Interviewer: The target is an ArsR family transcriptional regulator from Paracoccaceae: MDRDQTAPPRPGARFDPGGTSEAAMQAASFLKALAHEGRLEILCQLIDGERSVTELEERLQMPQSKVSQLLMRLRAERIVEARRDGRNVLYRIERPEIAEVIAVLRRSFCQV

The starting nanobody, numbered sequentially rather than by an antibody scheme, is: EVQLVESGGGLVQAGGSLRLSCVASGIGANLFPMAWYRQPPGNERDWVATIYNDKTRYADSVKGRFTVSRDNAKNTLYLQMNSLEPEDTATYYCWDIIRDIWGQGTLVTVSS

Backbone model:
Amino acid sequence: MDRDQTAPPRPGARFDPGGTSEAAMQAASFLKALAHEGRLEILCQLIDGERSVTELEERLQMPQSKVSQLLMRLRAERIVEARRDGRNVLYRIERPEIAEVIAVLRRSFCQV
Amino acid sequence: EVQLVESGGGLVQAGGSLRLSCVASGIGANLFPMAWYRQPPGNERDWVATIYNDKTRYADSVKGRFTVSRDNAKNTLYLQMNSLEPEDTATYYCWDIIRDIWGQGTLVTVSS
Repeated sequence: MDRDQTAPPRPGARFDPGGTSEAAMQAASFLKALAHEGRLEILCQLIDGERSVTELEERLQMPQSKVSQLLMRLRAERIVEARRDGRNVLYRIERPEIAEVIAVLRRSFCQV
Repeated sequence: EVQLVESGGGLVQAGGSLRLSCVASGIGANLFPMAWYRQPPGNERDWVATIYNDKTRYADSVKGRFTVSRDNAKNTLYLQMNSLEPEDTATYYCWDIIRDIWGQGTLVTVSS
């Protein structure tokens, strides 16, 4: 059914015409989630593959608890997701457009 | 060094289908993330689709008609193009986003 297609009556002040919008709030939240060195390092490891916590610990030389905490924040922001592969939990970037952004950042700040 | 070679372009009538291939060569070639772009005659390159792992994103103009996929064993990216329209006429390029490497392109001409 078509409930969502015609949900124009969203009166909330968060979507007012004063220059703020749900899209702008989502973009700002995304940028805030990226504004952390550790989270960016994790994302750079995920742009060319899925990785377990153990792999991220090794590649980034970070303790498991720190990696898990950073992943928890990225997962809460829907930037990464976890996928079960047998007994392993593999992390990956959730959306291709996010991977595009991270790839540009990695290319711009890492020599190719 | 990584190189990308597109193939599969040609002349096709409107309503027809065509599958493009982009073969990556070179040690360490990883098709994550990859994109398809197209350049219509006399115009700038337009984004068509992006793939990261099993996640895909498409330009509105091709949603439902085009499907991007890959075969990791062959280091090959595919673009399946169905219900082709004359407006799809363009040189199609694959792009390795991390390395900023483009293929030479393959021409698709859709006649009415």

Designer: All structures and binding effects here are computed rather than measured, and may be mistaken.

Interviewer: What does Arg57Trp + Ile97Val do to the binder?

Designer: It ranks lower than the start, which remains our baseline. Binder Arg57, in CDR2, forms salt bridges with target Glu97 and Glu100, while Ile97, in CDR3, rests against target Ala103. Tryptophan removes the charge and valine shortens the other side chain. Either could matter, but the variant cannot be placed reliably.

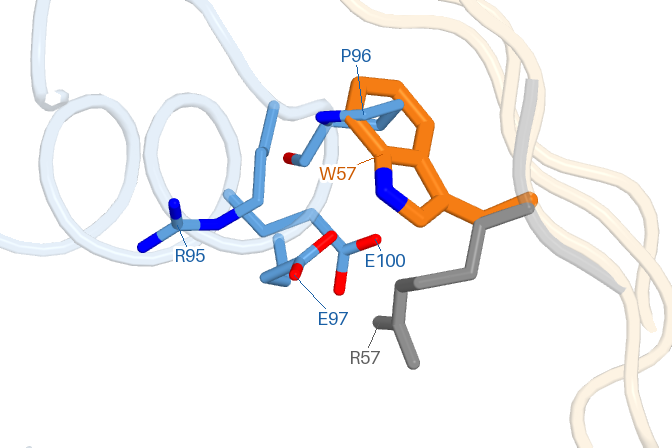
Arg57Trp is overlaid on the baseline pose near target Pro96, Glu97 and Glu100, with the old side chain gray, the new one orange and target residues blue. These views use one predicted model apiece and draw its polar contacts as dashes; the text goes by what most predictions agree on, which may be fewer bonds.

Interviewer: How about Lys55Arg + Arg57Leu?

Designer: The calculation disfavors it. Binder Lys55 pairs with target Glu81 and lies near the positive target Arg92. Arginine retains that charge, whereas leucine at 57 cannot form salt bridges. I suspect the lost charge, though the new contacts are uncertain.

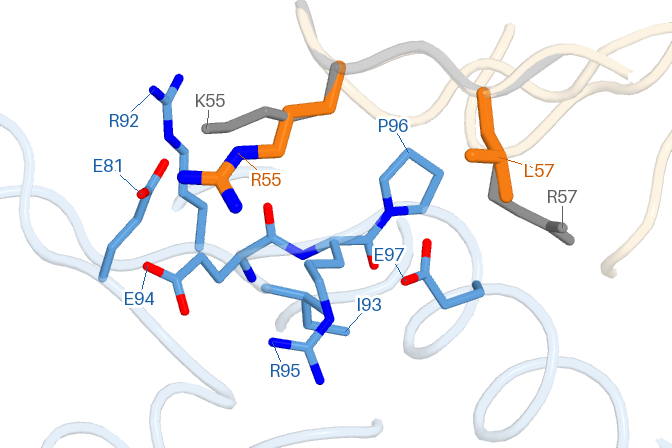
Lys55Arg + Arg57Leu is overlaid on the baseline pose near target Glu81, Arg92, Pro96 and Glu97.

Interviewer: And Thr50Leu + Asp100Asn?

Designer: That is expected to reduce affinity. Binder Thr50 hydrogen-bonds to target Glu100, and binder Asp100 forms a salt bridge with target Arg107. The mutations remove the hydroxyl and the charge behind those interactions, and no dependable structure shows what replaces them.

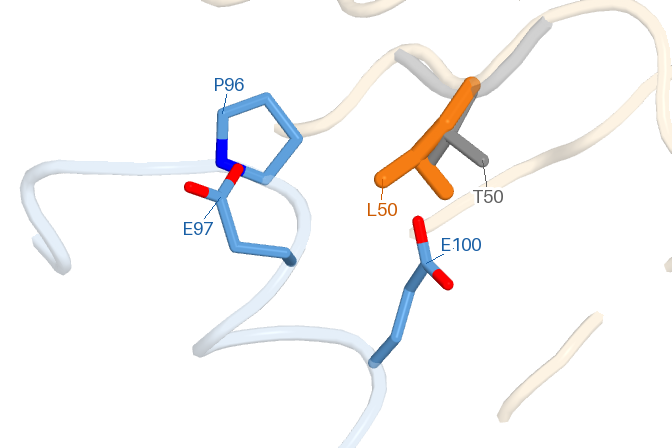
Thr50Leu is overlaid on the baseline pose beside target Pro96, Glu97 and Glu100.

Interviewer: What happens with Tyr52Phe + Thr56Glu?

Designer: It ranks lower. Binder Tyr52 nestles among target Leu46, Ile47, Ile93 and Ala99, hydrogen-bonding to the backbones of Leu46 and Ile93. Phenylalanine lacks its hydroxyl. Binder Thr56 only grazes target Pro96, but glutamate adds negative charge near an acidic surface. With the variant's placement unresolved, both explanations stay open.

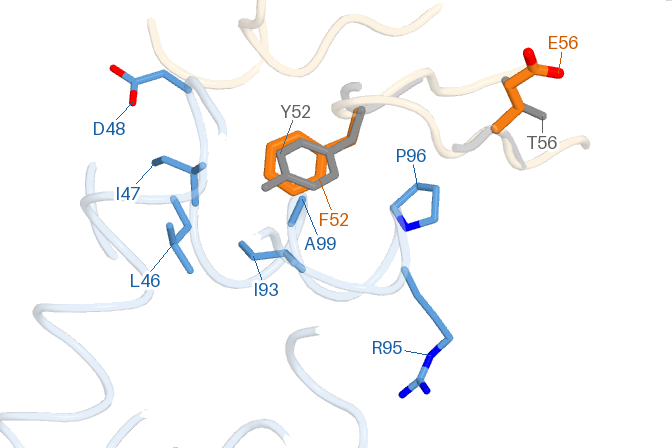
Tyr52Phe + Thr56Glu is overlaid on the baseline pose near target Leu46, Ile93 and Pro96.

Interviewer: Where does Pro33Gly + Tyr52Ala land?

Designer: It is computed to be unfavorable, and its binding geometry is unclear. Binder Pro33, in CDR1, lies against target Ile47, and glycine may loosen that loop. Alanine at 52 gives up both the ring and the hydroxyl, plausibly leaving a gap.

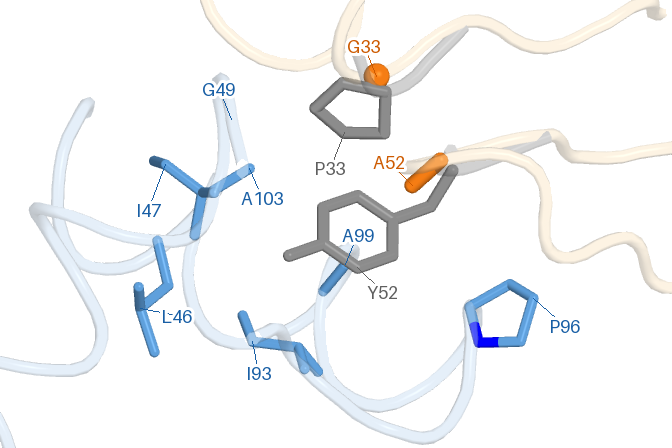
Pro33Gly + Tyr52Ala is overlaid on the baseline pose among target Leu46, Ile47, Ile93 and Ala99.

Interviewer: What about Asn53Glu + Ile98Leu?

Designer: It ranks about the same, so the baseline stays. Binder Asn53 contacts target Glu50, and binder Ile98 meets target Ile47 and Asp48. Leucine preserves hydrophobic character, while glutamate might be repelled by Glu50. Without a trustworthy pose, the contacts do not explain the tie.

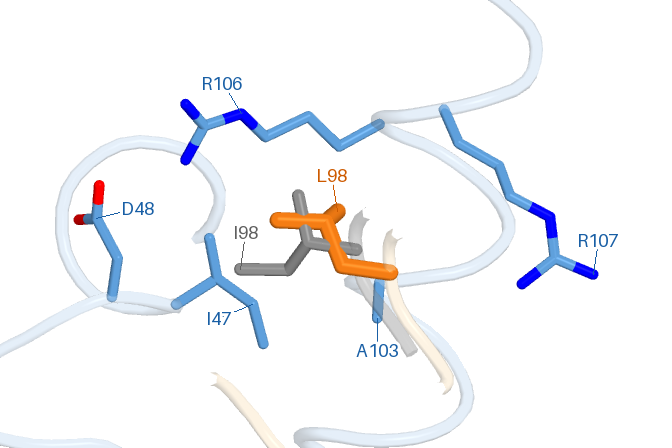
Ile98Leu is shown with target Ile47, Asp48, Ala103, Arg106 and Arg107.

Interviewer: How does Phe32Leu + Thr50Arg fare?

Designer: It is disfavored by the calculation. Binder Phe32 lies against target Asp48 and Gly49, and leucine removes its flat ring. Arginine at 50 seems to complement target Glu100, but may be too long for threonine's space. That is an inference, since no settled pose emerges.

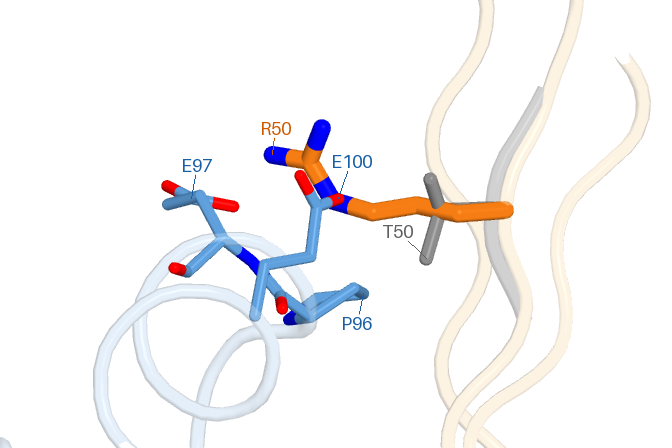
Thr50Arg is overlaid on the baseline pose beside target Pro96, Glu97 and Glu100.

Interviewer: And the step with Phe32Lys + Asn53Tyr?

Designer: The ranking is essentially unchanged, and neither mutation is kept. Binder Tyr53 contacts target Glu50 and Arg92 and hydrogen-bonds to the Glu50 backbone. However, binder Lys32 gives up the ring's packing and only brushes target Ile47, while binder Tyr52 loses its Ile47 contact and its bond to target Ile93. Gains and losses may cancel.

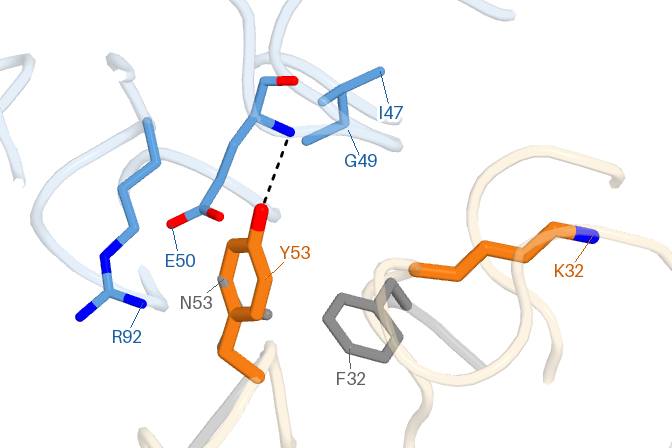
Phe32Lys + Asn53Tyr is shown near target Ile47, Glu50 and Arg92, with the old binder overlaid on the new pose.

Interviewer: What does Phe32Tyr + Pro33Leu do?

Designer: It ranks far higher and becomes the baseline. Binder Tyr32 retains the contacts with target Asp48 and Gly49, adds Ile47 and hydrogen-bonds to the Glu50 backbone. Binder Leu33 reaches target Ala99 and Glu100, whereas proline touches Ile47, and binder Ile97 shifts from target Ala103 to Glu100. CDR1 now spans the target's loop and the helix carrying Glu100, which may explain the gain, though neither mutation can take sole credit.

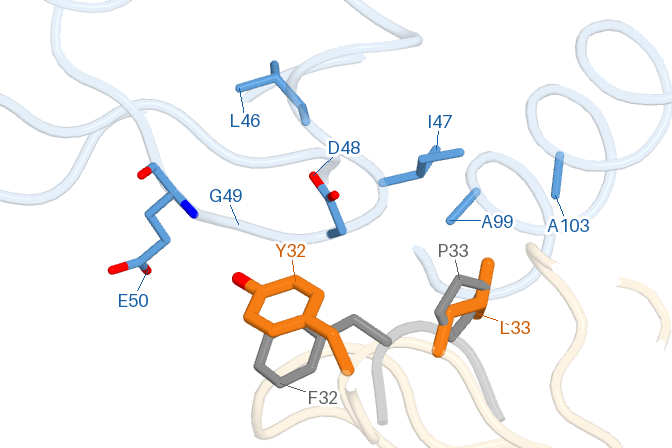
Phe32Tyr + Pro33Leu is shown with target Ile47, Asp48, Gly49, Glu50 and Ala99.

Interviewer: From there, what about Tyr52Gln + Asp100Glu?

Designer: That is expected to reduce affinity sharply. Glutamine can hydrogen-bond, but probably cannot reproduce binder Tyr52's packing against target Ile47, Ile93, Pro96 and Ala99. Binder Asp100 touches target Arg107, and glutamate keeps its charge while adding length. The lost ring is my suspect, although the new arrangement is uncertain.

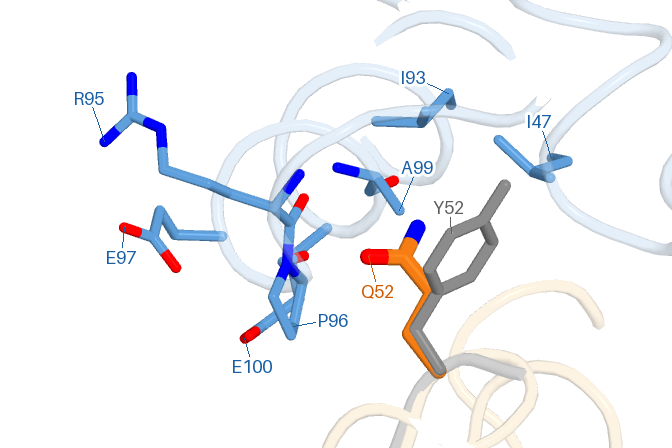
Tyr52Gln is overlaid on the baseline pose among target Ile47, Ile93, Pro96 and Ala99.

Interviewer: How does Tyr32Ala + Asn53Leu compare?

Designer: The calculation favors it, and both mutations carry forward. Binder Ala32 keeps only the contact with target Asp48. Binder Leu53 trades asparagine's hydrogen bond to target Glu50 for packing against Gly49, Glu50 and Arg92, and binder Thr50 loses its bond to target Glu100. Charged side chains have hydrocarbon stretches that leucine can cover, so the added packing may outweigh the lost bonds.

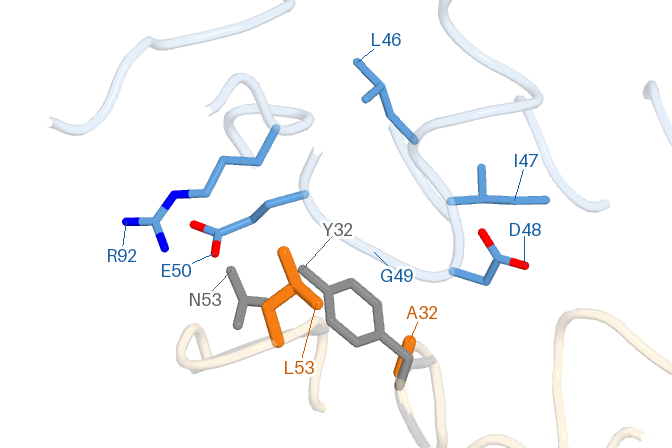
Tyr32Ala + Asn53Leu is shown with target Asp48, Gly49, Glu50 and Arg92.

Interviewer: And Asp54Tyr + Arg57Val?

Designer: It is computed to be strongly unfavorable. In the baseline, binder Asp54 forms a salt bridge with target Arg92, and binder Arg57 with target Glu97. Both replacements are neutral, so lost charge pairing is a plausible cause, but their own contacts cannot be assigned.

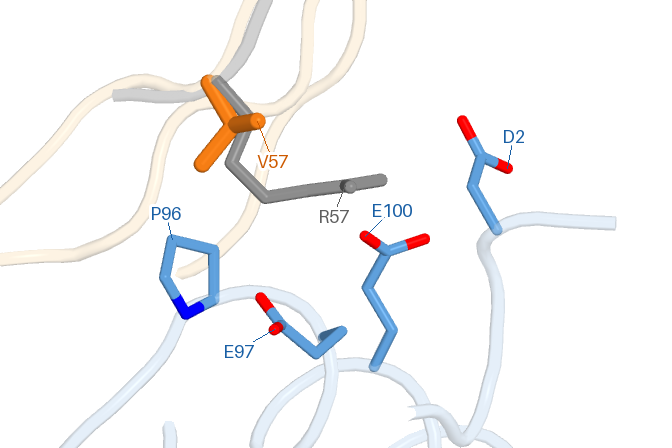
Arg57Val is overlaid on the baseline pose near target Pro96, Glu97 and Glu100.

Interviewer: What comes of Thr50Tyr + Ile97Tyr?

Designer: It ranks far lower. Binder Thr50 simply touches target Glu100, whereas Tyr50 also reaches Pro11 and Pro96 and hydrogen-bonds to Glu97 and Glu100. Binder Tyr97 retains isoleucine's contact with target Glu100 and its backbone bond to target Arg107. The pose shifts, bringing binder Trp47 against target Pro11. These added contacts do not explain the drop, though the bulky rings may displace a better fit.

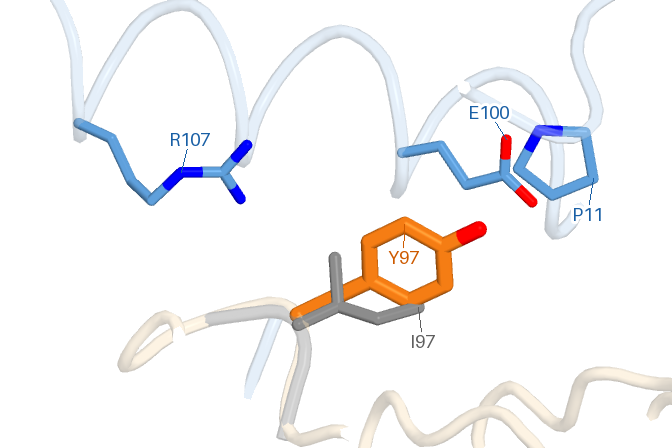
Ile97Tyr is shown near target Pro11, Glu100 and Arg107, with the old binder overlaid on the new pose.

Interviewer: What about Asp54Asn + Ile98Ala?

Designer: This step is expected to enhance affinity and becomes the baseline. Binder Asn54 holds target Arg92 through a hydrogen bond instead of a salt bridge. Binder Ala98 only skims target Ile47 and Asp48, where isoleucine packs. Meanwhile, binder Asn30 gains contact with Asp48 and binder Arg99 forms a salt bridge to it, despite approaching the positive target Arg106. The smaller side chain may let them move in, but its effect is not isolated.

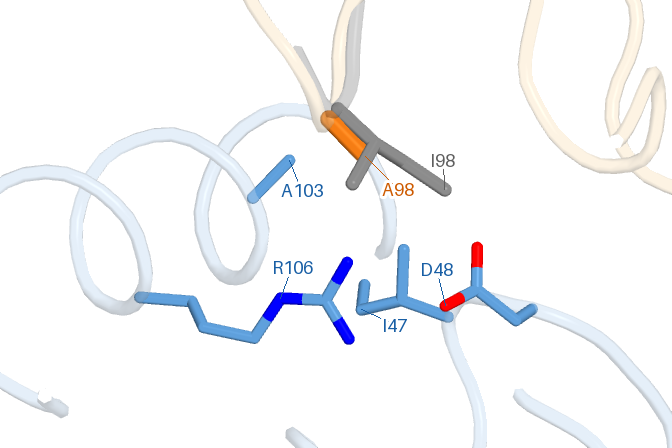
Ile98Ala is shown with target Ile47, Asp48, Ala103 and Arg106.

Interviewer: How does Leu33Asp + Arg57Lys fare?

Designer: The calculation strongly disfavors it and gives no reliable placement. Binder Leu33 rests on target Ala99 and Glu100, where aspartate would put acid against acid. Lysine at 57 stays positive, but may not bridge target Glu97 and Glu100 as arginine's broad tip does.

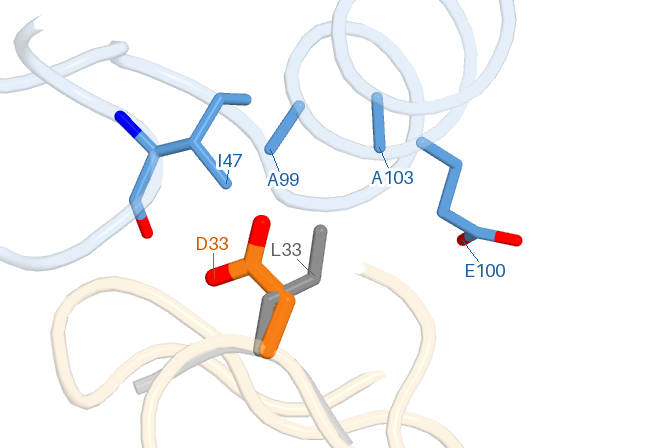
Leu33Asp is overlaid on the baseline pose near target Ile47, Ala99, Glu100 and Ala103.

Interviewer: And Tyr52Phe + Ala98Ile?

Designer: It ranks far lower, with the new contacts unresolved. Phenylalanine again removes the hydroxyl from binder Tyr52, which bonds to the target backbone at Leu46 and Ile93. Restoring binder Ile98 may also crowd the contacts around target Asp48. Both steps containing Tyr52Phe lose ground, suggesting that the hydroxyl matters, though each includes another mutation.

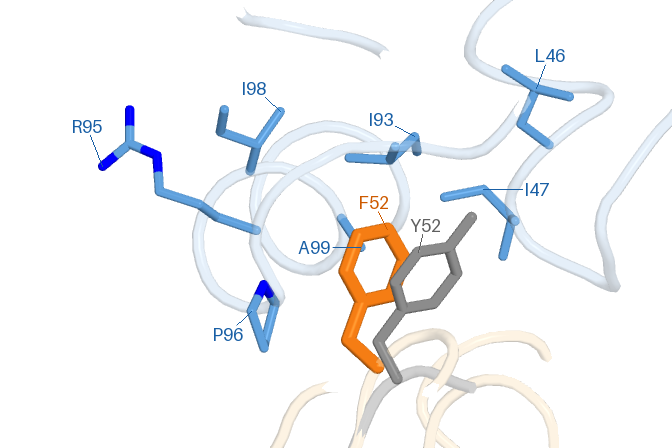
Tyr52Phe is overlaid on the baseline pose among target Leu46, Ile47, Ile93, Pro96 and Ala99.

Interviewer: Which design ranks highest overall?

Designer: The one carrying Phe32Ala + Pro33Leu + Asn53Leu + Asp54Asn + Ile98Ala, which ranks far above the start and has a confidently predicted interface: EVQLVESGGGLVQAGGSLRLSCVASGIGANLALMAWYRQPPGNERDWVATIYLNKTRYADSVKGRFTVSRDNAKNTLYLQMNSLEPEDTATYYCWDIARDIWGQGTLVTVSS

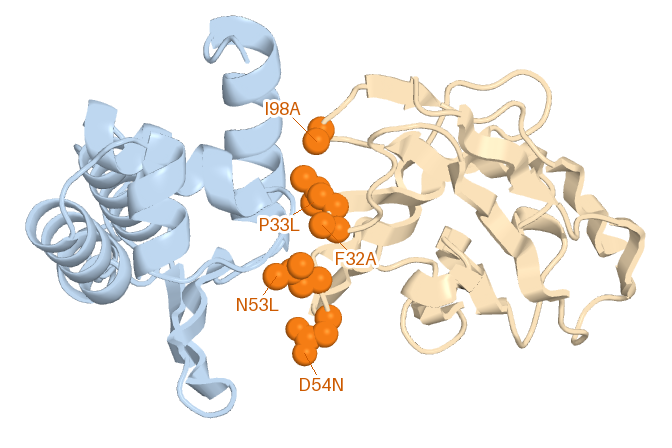
The final complex shows the target in pale blue and the binder in pale orange, with side chains that differ from the start as orange spheres.

Interviewer: What does this target want from a binder?

Designer: The predictions favor an interface built around CDR2. Binder Tyr52 supplies a ring for the hydrophobic patch around target Ile47 and Ile93, plus a hydroxyl for the nearby backbone. Binder Arg57 complements target Glu97 and Glu100, and binder Lys55 pairs with target Glu81. Leucines suit binder position 33, against target Ala99 and Glu100, and position 53, against target Glu50 and Arg92. A neutral hydrogen-bonding residue suffices at binder position 54.

Around that core, the favored design keeps Thr50 and Ile97 against target Glu100 and has small alanines at 32 and 98, with binder Asn30 and Arg99 reaching target Asp48. The predictions argue against replacing binder Tyr52 or Arg57, enlarging position 50 or putting an acid at 33. Because the mutations come in pairs, each of these preferences remains an inference.